# Reshaping a minibinder against a Fusobacterium YwqK antitoxin

The target was a YwqK family antitoxin from a Fusobacterium toxin-antitoxin system.

Target sequence: MLKKSLVTLFLLLSSIIAYGNCCPNIEKNYHSYYSNGKIYERGDIQNGMKQGEWLVFYENGNIKEKIVYKDDKRDGEYFRFYENGQLKHRAMYVDDKIEGNYVTFDEGGYLDEIVNYIDNRPQGISFKFYDGGRIKESRIYKKDGTIIQHNYNQNKDLDFLNN

Starting binder: MKEEKMKKIAEAAGVSLEEFIKQLEAYTQSIKENAADPFTGYDTDEALFEAIFDYIVRALLIEVEADEQ

Predicted complex (target, then binder):
Amino acid sequence: MLKKSLVTLFLLLSSIIAYGNCCPNIEKNYHSYYSNGKIYERGDIQNGMKQGEWLVFYENGNIKEKIVYKDDKRDGEYFRFYENGQLKHRAMYVDDKIEGNYVTFDEGGYLDEIVNYIDNRPQGISFKFYDGGRIKESRIYKKDGTIIQHNYNQNKDLDFLNN
Amino acid sequence: MKEEKMKKIAEAAGVSLEEFIKQLEAYTQSIKENAADPFTGYDTDEALFEAIFDYIVRALLIEVEADEQ
């Protein structure tokens, strides 16, 4: 009897909280957790859907991802980090699809790769880099799935471009 | 003349000319942000972009034309 009354009160409080999100049913600063109690992610929920900037964390408390949502779909700037806090990936999402340049860095912070995406697939031109930022490869990802590639000579590229 | 060369590369890649140019601009910006050694001799962003543009476009056009053979 008493336990049922507490459950009923809890359900009523939960209902009040849900209605307290009226116009537009926002749960601001929602948190979820790892099994050890450390924060896993946080952000806003509107009408049961993720909205705006969300942060995802490693168990060490460092940011793992920064994600922009619109109605539970990734739509905006995307960042992913190494556990050491260095930037790993940078991209733009539109309606859960990568659009435009997907940029990758190594753990030392050096630019590693830039790949262009259309409709969630590599298409267009991509670049890979030597350490220090010299171009190593460029590729044309053709629509039919074939690749045209150029390999650059690390020792000659600077002299050509400085003339 | 440069526009026609760029259009040929972009067409081979199945992207618009605008998208191809955006790719080159992103590369240039990434070089600047990461203190890349190979391009440090350029006085302005425009000069850096032009050098990258000219070199990459010529290299890719050679490969596109070879692929057409």

All structures and changes in binding were computed, not measured.

## Trial 1

With tryptophan in place of Phe20 and tyrosine in place of Ile56, the binder's predicted engagement was greatly impaired. The original residues had rested on target Ile125 and Phe127, respectively. Larger rings may have crowded this hydrophobic surface, but no reliable pose emerged to confirm it.

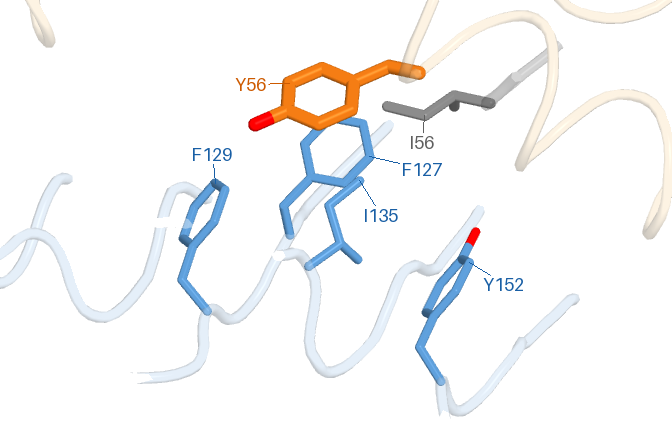
Tyrosine (orange) in place of Ile56 (gray), with target Phe127, Phe129 and Ile135 (blue). Each close-up shows one of several predicted models, with close polar atoms joined by dashes; the text counts only contacts that most of the models share.

## Trial 2

Grafting on tyrosine in place of Ala13 and valine in place of Leu60 sharply loosened the starting binder's modeled grip. Ala13 had sat against target Gly124, and Leu60 against target Ile125. The variant could not be placed with confidence, leaving the cause unresolved.

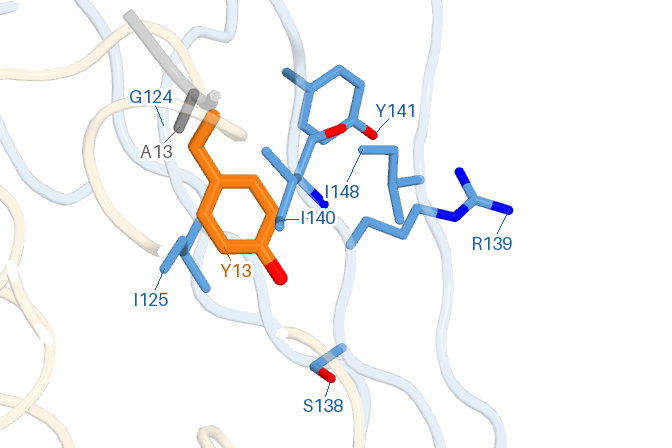
Tyrosine in place of Ala13, overlaid on the earlier pose, with target Gly124 and Ile125.

## Trial 3

Once the binder acquired tryptophan in place of Ile9 and histidine in place of Asn34, the complex was predicted to be far less stable. Ile9 had grazed target Ile125, while Asn34 lay against target Phe105. With no dependable pose, contacts could not explain the loss.

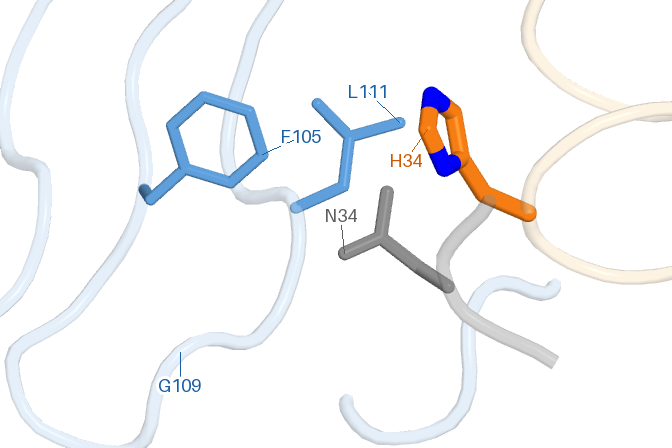
Histidine in place of Asn34, overlaid on the earlier pose, with target Phe105 and Leu111.

## Trial 4

Modeling suggested that, with glutamine in place of Tyr27 and methionine in place of Ile56, the binder gained much affinity. In helix 2, Gln27 kept tyrosine's contact with target Phe127 and added a hydrogen bond to the target's Ile125 backbone, a job well suited to an amide. In helix 3, the longer Met56 reached beyond target Phe127 to Phe129 and Ile135. Either swap could have driven the gain, and both entered the best design so far.

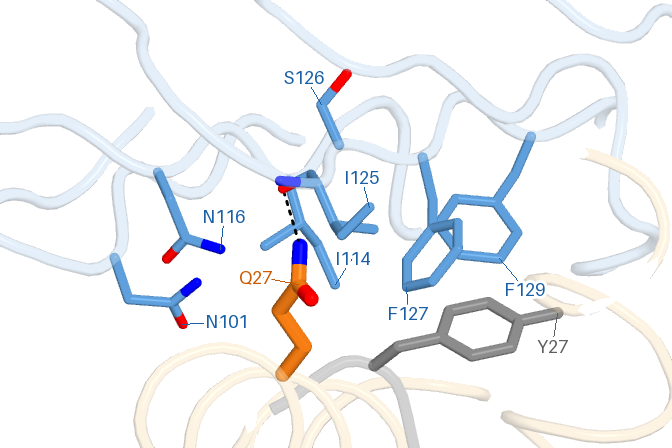
Glutamine in place of Tyr27, with target Asn116, Ile125 and Phe127.

## Trial 5

When the binder took on tyrosine in place of Ile31 and phenylalanine in place of Met56, its predicted engagement was enhanced. In a shifted pose, position 31 traded target Ile114 and Phe127 for Leu111 and Gly133, hydrogen-bonding to the glycine's backbone. Phe56 met the same hydrophobic cluster as methionine, perhaps filling it better with a rigid ring. Both swaps were kept.

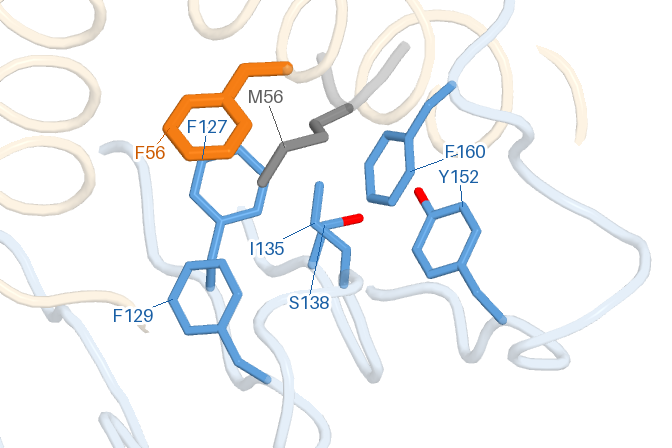
Phenylalanine in place of Met56, with target Phe127, Phe129 and Ile135.

## Trial 6

Putting isoleucine in place of both Leu24 and Tyr31 greatly loosened the modeled grip of the best design so far. The pose moved, and position 24 lost target Phe127. Ile31 no longer reached target Leu111 or Gly133, suggesting that its compact, branched shape fitted poorly, though either swap may have been responsible.

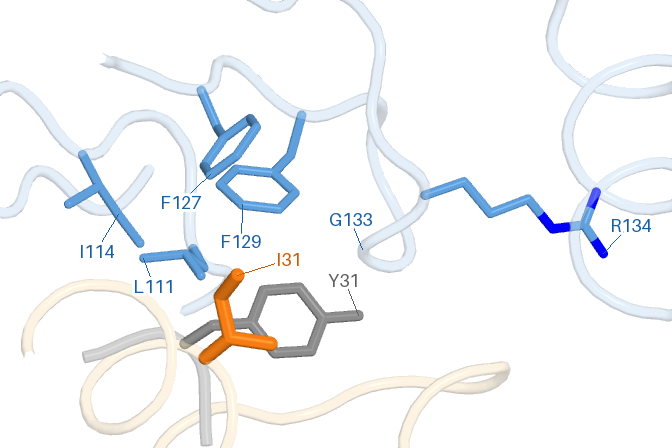
Isoleucine in place of Tyr31, with target Leu111, Phe129 and Gly133.

## Trial 7

With serine in place of Ala36 and aspartate in place of Arg58, the binder was expected to form a less stable complex. Loop position 36 stayed marginal, while position 58 lost its hydrogen bond to the target's Asp159 backbone. The pose also shifted, obscuring the cause.

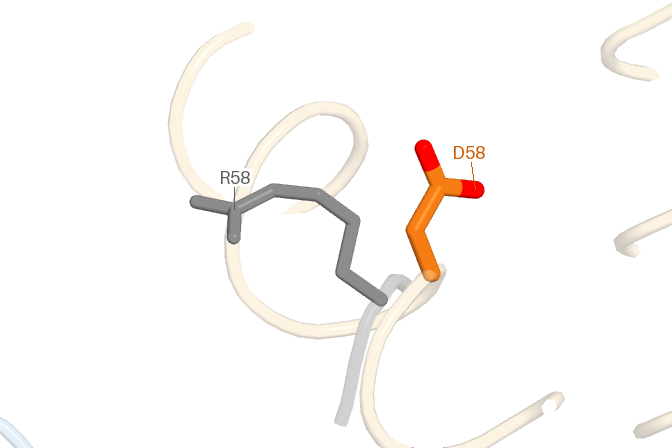
Aspartate in place of Arg58, with the old binder overlaid on the new pose.

## Trial 8

Modeling indicated that, given valine in place of Tyr55, histidine in place of Leu60 and glutamine in place of Ile62, the binder lost affinity. Val55 lacked the hydrogen bond to the target's Ile135 backbone. His60 bonded to target Ser138 but left Ile125 and Phe127, and Gln62 let go of target His150 and Tyr152. The new polar contacts apparently could not repay the lost packing.

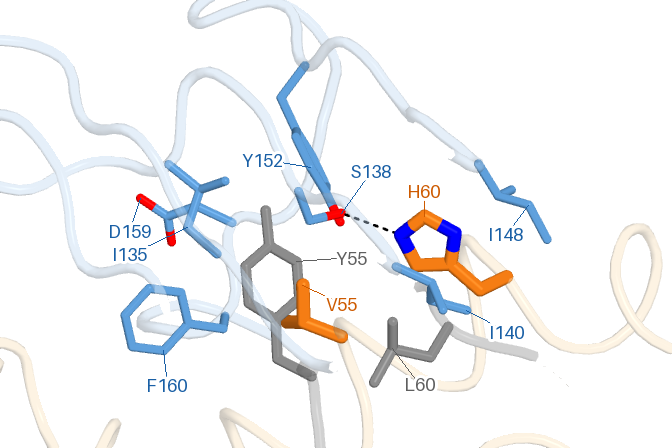
Histidine in place of Leu60 and valine in place of Tyr55, with target Ile135 and Ser138 and the old binder overlaid on the new pose.

## Trial 9

When the binder took on isoleucine in place of Ser30 and alanine in place of both Pro38 and Glu63, its predicted engagement improved. Ile30 exchanged a hydrogen bond to target Asn101 for packing across target Asn101, Val103 and Ile114. Both alanines shed contacts, including the hydrogen bonds from Glu63 to target Ser138 and Gln149. Better hydrophobic coverage, or no longer burying a charge, may have outweighed those losses. All three swaps were carried forward.

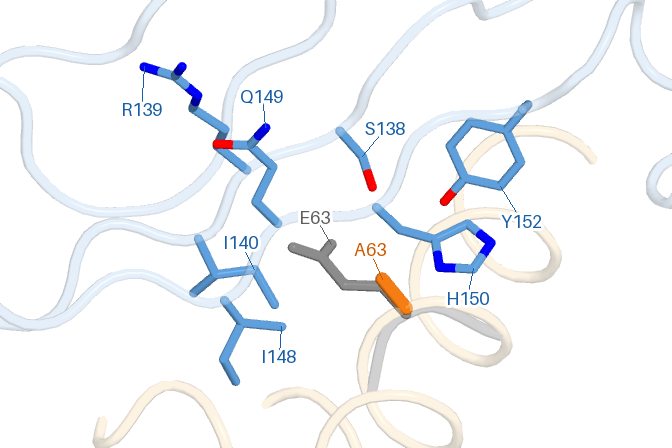
Alanine in place of Glu63, with target Ser138, Gln149 and His150.

## Trial 10

Grafting on valine in place of Ile62 and serine in place of Ala63 left the binder's modeled grip essentially unchanged. Both still touched target His150, and Val62 retained target Tyr152, as befits such modest changes. Neither swap was kept.

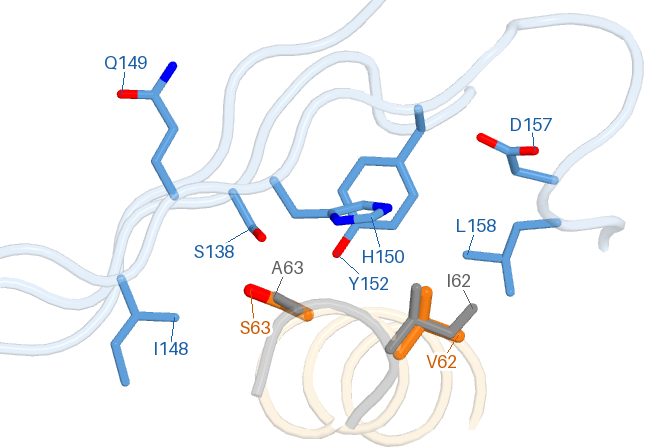
Valine in place of Ile62 and serine in place of Ala63, with target His150 and Tyr152.

## Trial 11

Once the binder acquired leucine in place of Ala13, tyrosine in place of Ala35 and aspartate in place of Arg58, the predicted complex was about as stable as before. Leu13 settled on target Gly124, Ile125 and Ile140, and Tyr35 added a hydrogen bond to the target's Gly133 backbone. These extra contacts brought no net benefit, and the swaps were dropped.

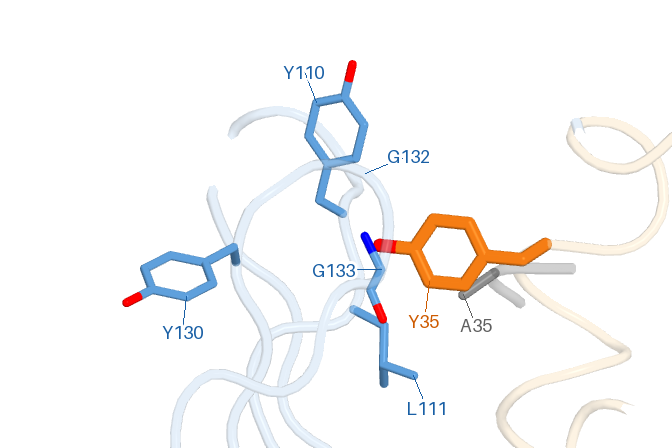
Tyrosine in place of Ala35, with target Leu111, Gly132 and Gly133.

## Trial 12

Modeling suggested that, with leucine in place of both Tyr31 and Ala63, the binder roughly retained its affinity. Leu31 covered target Leu111, Phe129 and Gly133 without tyrosine's hydrogen bond. Packing may therefore matter more there, although Leu63 could have compensated by spreading onto target Ile140 and Ile148. Neither swap was adopted.

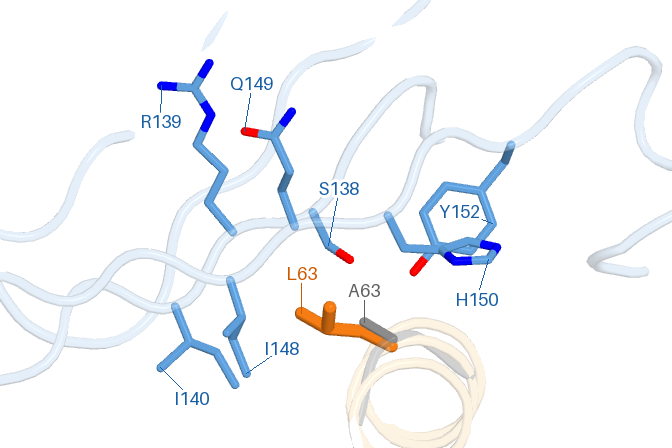
Leucine in place of Ala63, with target Ile140, Ile148 and His150.

## Trial 13

With serine in place of Thr40 and aspartate in place of Arg58, the binder's predicted engagement was largely preserved. Both original residues only brushed the target in the best design so far, so there was probably little to lose. That design stood.

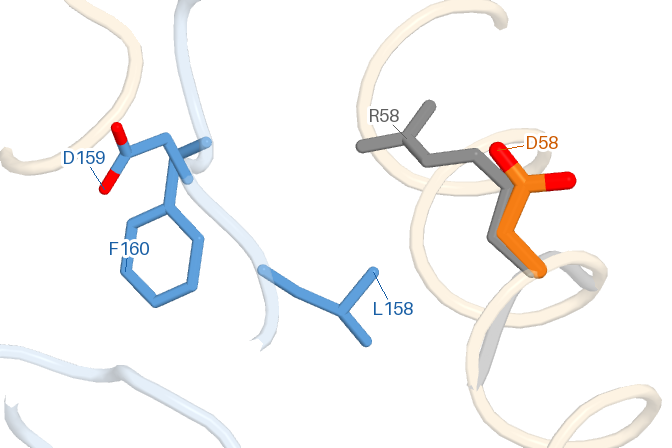
Aspartate in place of Arg58, with target Leu158, Asp159 and Phe160.

## Trial 14

Introducing serine in place of Leu24, methionine in place of Ile30 and isoleucine in place of Tyr55 loosened the binder's modeled grip. These positions lost target Phe127, Asn101 and Ile135, respectively, along with tyrosine's hydrogen bond. Thinner packing along both helices was a plausible cause.

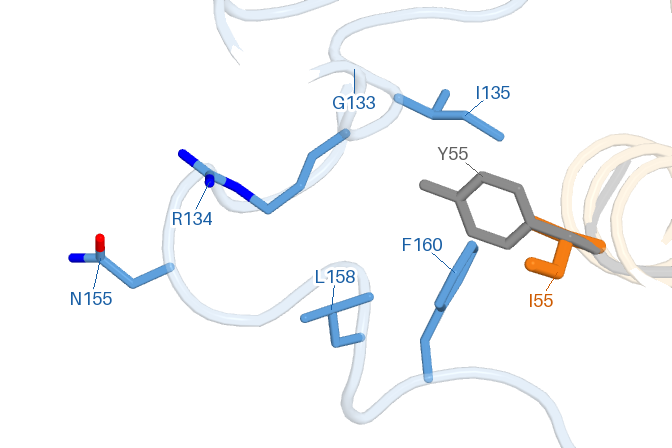
Isoleucine in place of Tyr55, with target Ile135 and Phe160.

## Trial 15

Given tryptophan in place of Tyr31, tyrosine in place of Phe39 and serine in place of Tyr42, the binder was expected to form a similarly stable complex. Trp31, also a hydrogen-bond donor, kept the link to target Gly133. In the loop, Tyr39 leaned on target Phe160 and Leu161 while position 42 released target Asn163, possibly an even trade. None was retained.

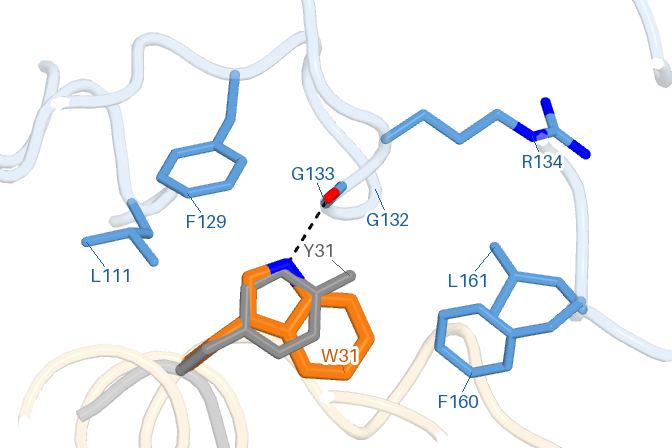
Tryptophan in place of Tyr31, with target Leu111, Gly133 and Phe160.

## Trial 16

Modeling indicated that, with lysine in place of Gln27, tyrosine in place of Phe39 and arginine in place of Ala63, the binder lost much affinity. No trustworthy pose emerged. Tyr39 had been tolerated earlier, casting suspicion on the new charges. Lysine might have fitted badly where Gln27 hydrogen-bonded amid target Ile114, Ile125 and Phe127.

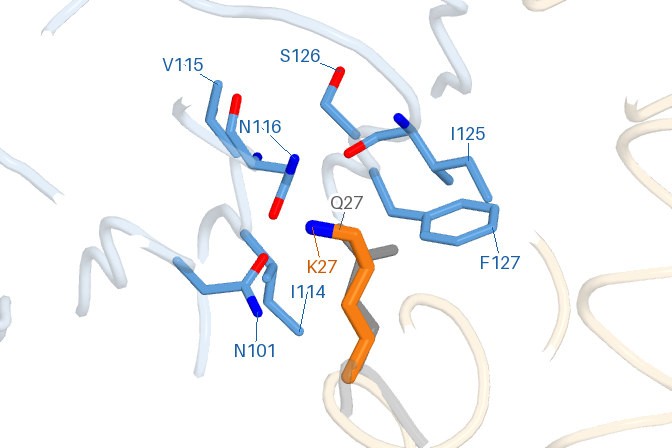
Lysine in place of Gln27, overlaid on the earlier pose, with target Asn101, Ile114 and Ile125.

## Trial 17

When the binder took on tyrosine in place of Ile30 and isoleucine in place of Ala63, its predicted engagement was impaired. Tyr30 reached target Arg90 but left Ile114. Ile63 made the same contacts as the tolerated leucine, so the ring at position 30 seemed the likelier culprit, though Ile62 also lost target Tyr152.

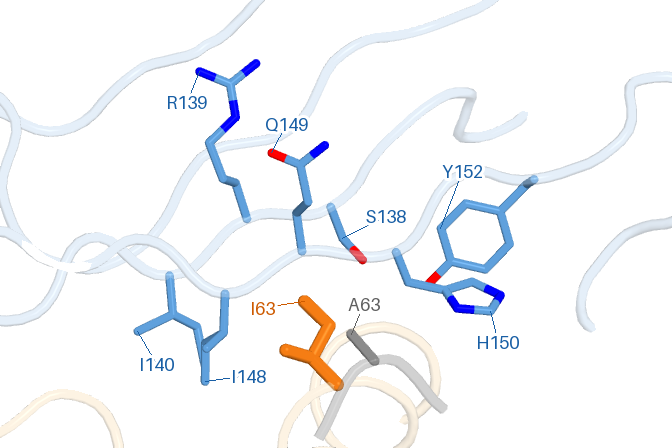
Isoleucine in place of Ala63, with target Ile140, Ile148 and His150.

## Trial 18

Grafting on asparagine in place of Glu33, glycine in place of Ala36 and phenylalanine in place of Ala59 left the binder's modeled grip about the same. Positions 33 and 36 still made no lasting contact. Phe59 added target Ile135 and Phe160, but binder Leu24 and Gln27 slipped off target Phe127, perhaps canceling the benefit. The swaps were set aside.

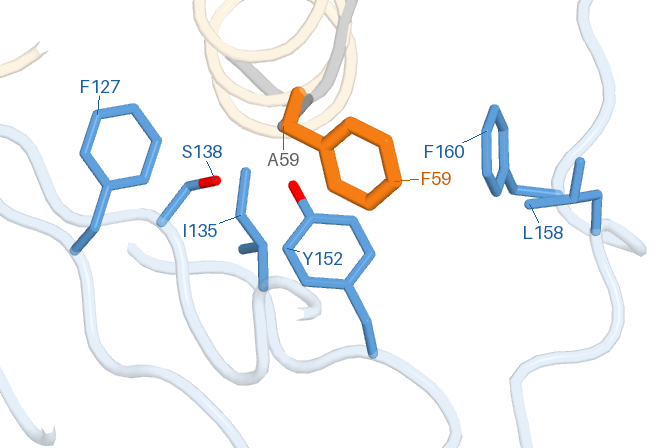
Phenylalanine in place of Ala59, with target Ile135, Tyr152 and Phe160.

## Trial 19

Once the binder acquired phenylalanine in place of Tyr55 and isoleucine in place of Phe56, the complex was predicted to be less stable. Lacking a hydroxyl, Phe55 lost the hydrogen bond to the target's Ile135 backbone. Ile56 held target Phe127 but fell short of Phe129 and Ile135. Either loss could explain the decline.

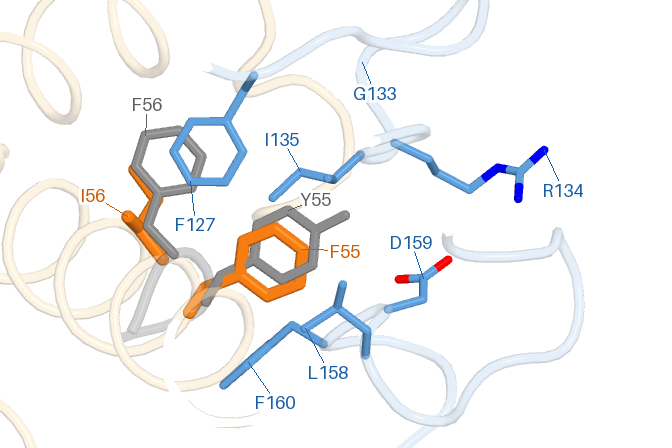
Phenylalanine in place of Tyr55 and isoleucine in place of Phe56, with target Phe127, Ile135 and Phe160.

## What the target wants from a binder

The overall best design came from trial 9 and included the swaps from trials 4 and 5. Its predicted binding was far better than that of the start.

Final binder: MKEEKMKKIAEAAGVSLEEFIKQLEAQTQIYKENAADAFTGYDTDEALFEAIFDYFVRALLIAVEADEQ

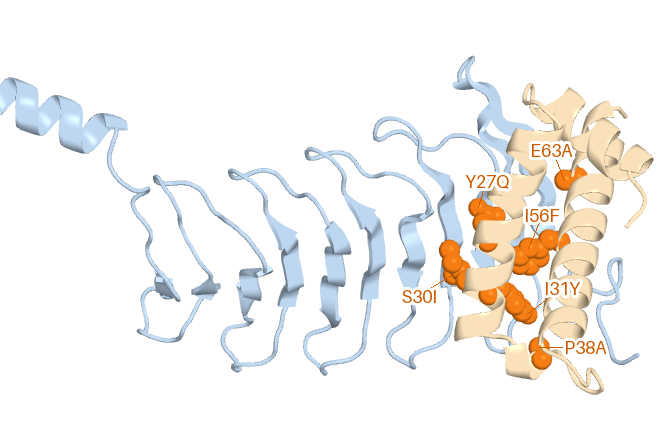
The final complex, with the target pale blue, the binder pale orange and side chains that differ from the start as orange spheres.

The predictions favored covering the target's hydrophobic strands with helices 2 and 3 while hydrogen-bonding to its backbone. Because swaps always came in groups, each position's preference is an inference.

On helix 2, they favored glutamine at 27, bonded to target Asn101 and the Ile125 backbone, and isoleucine at 30, over target Val103 and Ile114. Position 31 suited side chains reaching target Leu111 and Gly133, whether tyrosine, tryptophan or leucine. Binder Phe20 and Leu24 covered target Ile125 and Phe127.

On helix 3, they favored tyrosine at 55 for its bond to the target's Ile135 backbone, phenylalanine at 56 across target Phe127, Phe129 and Ile135, and aliphatic residues at 60 and 62. Position 63 accepted alanine, serine or leucine.

The predictions disfavored designs with charges at 27 or 63, polar residues at 24, 60 or 62, tyrosine at 30, or side chains branching next to the backbone at 31, 55 or 56. Enlarging positions 20 and 56 to tryptophan and tyrosine together also fared badly, and extra loop contacts brought no clear predicted gain.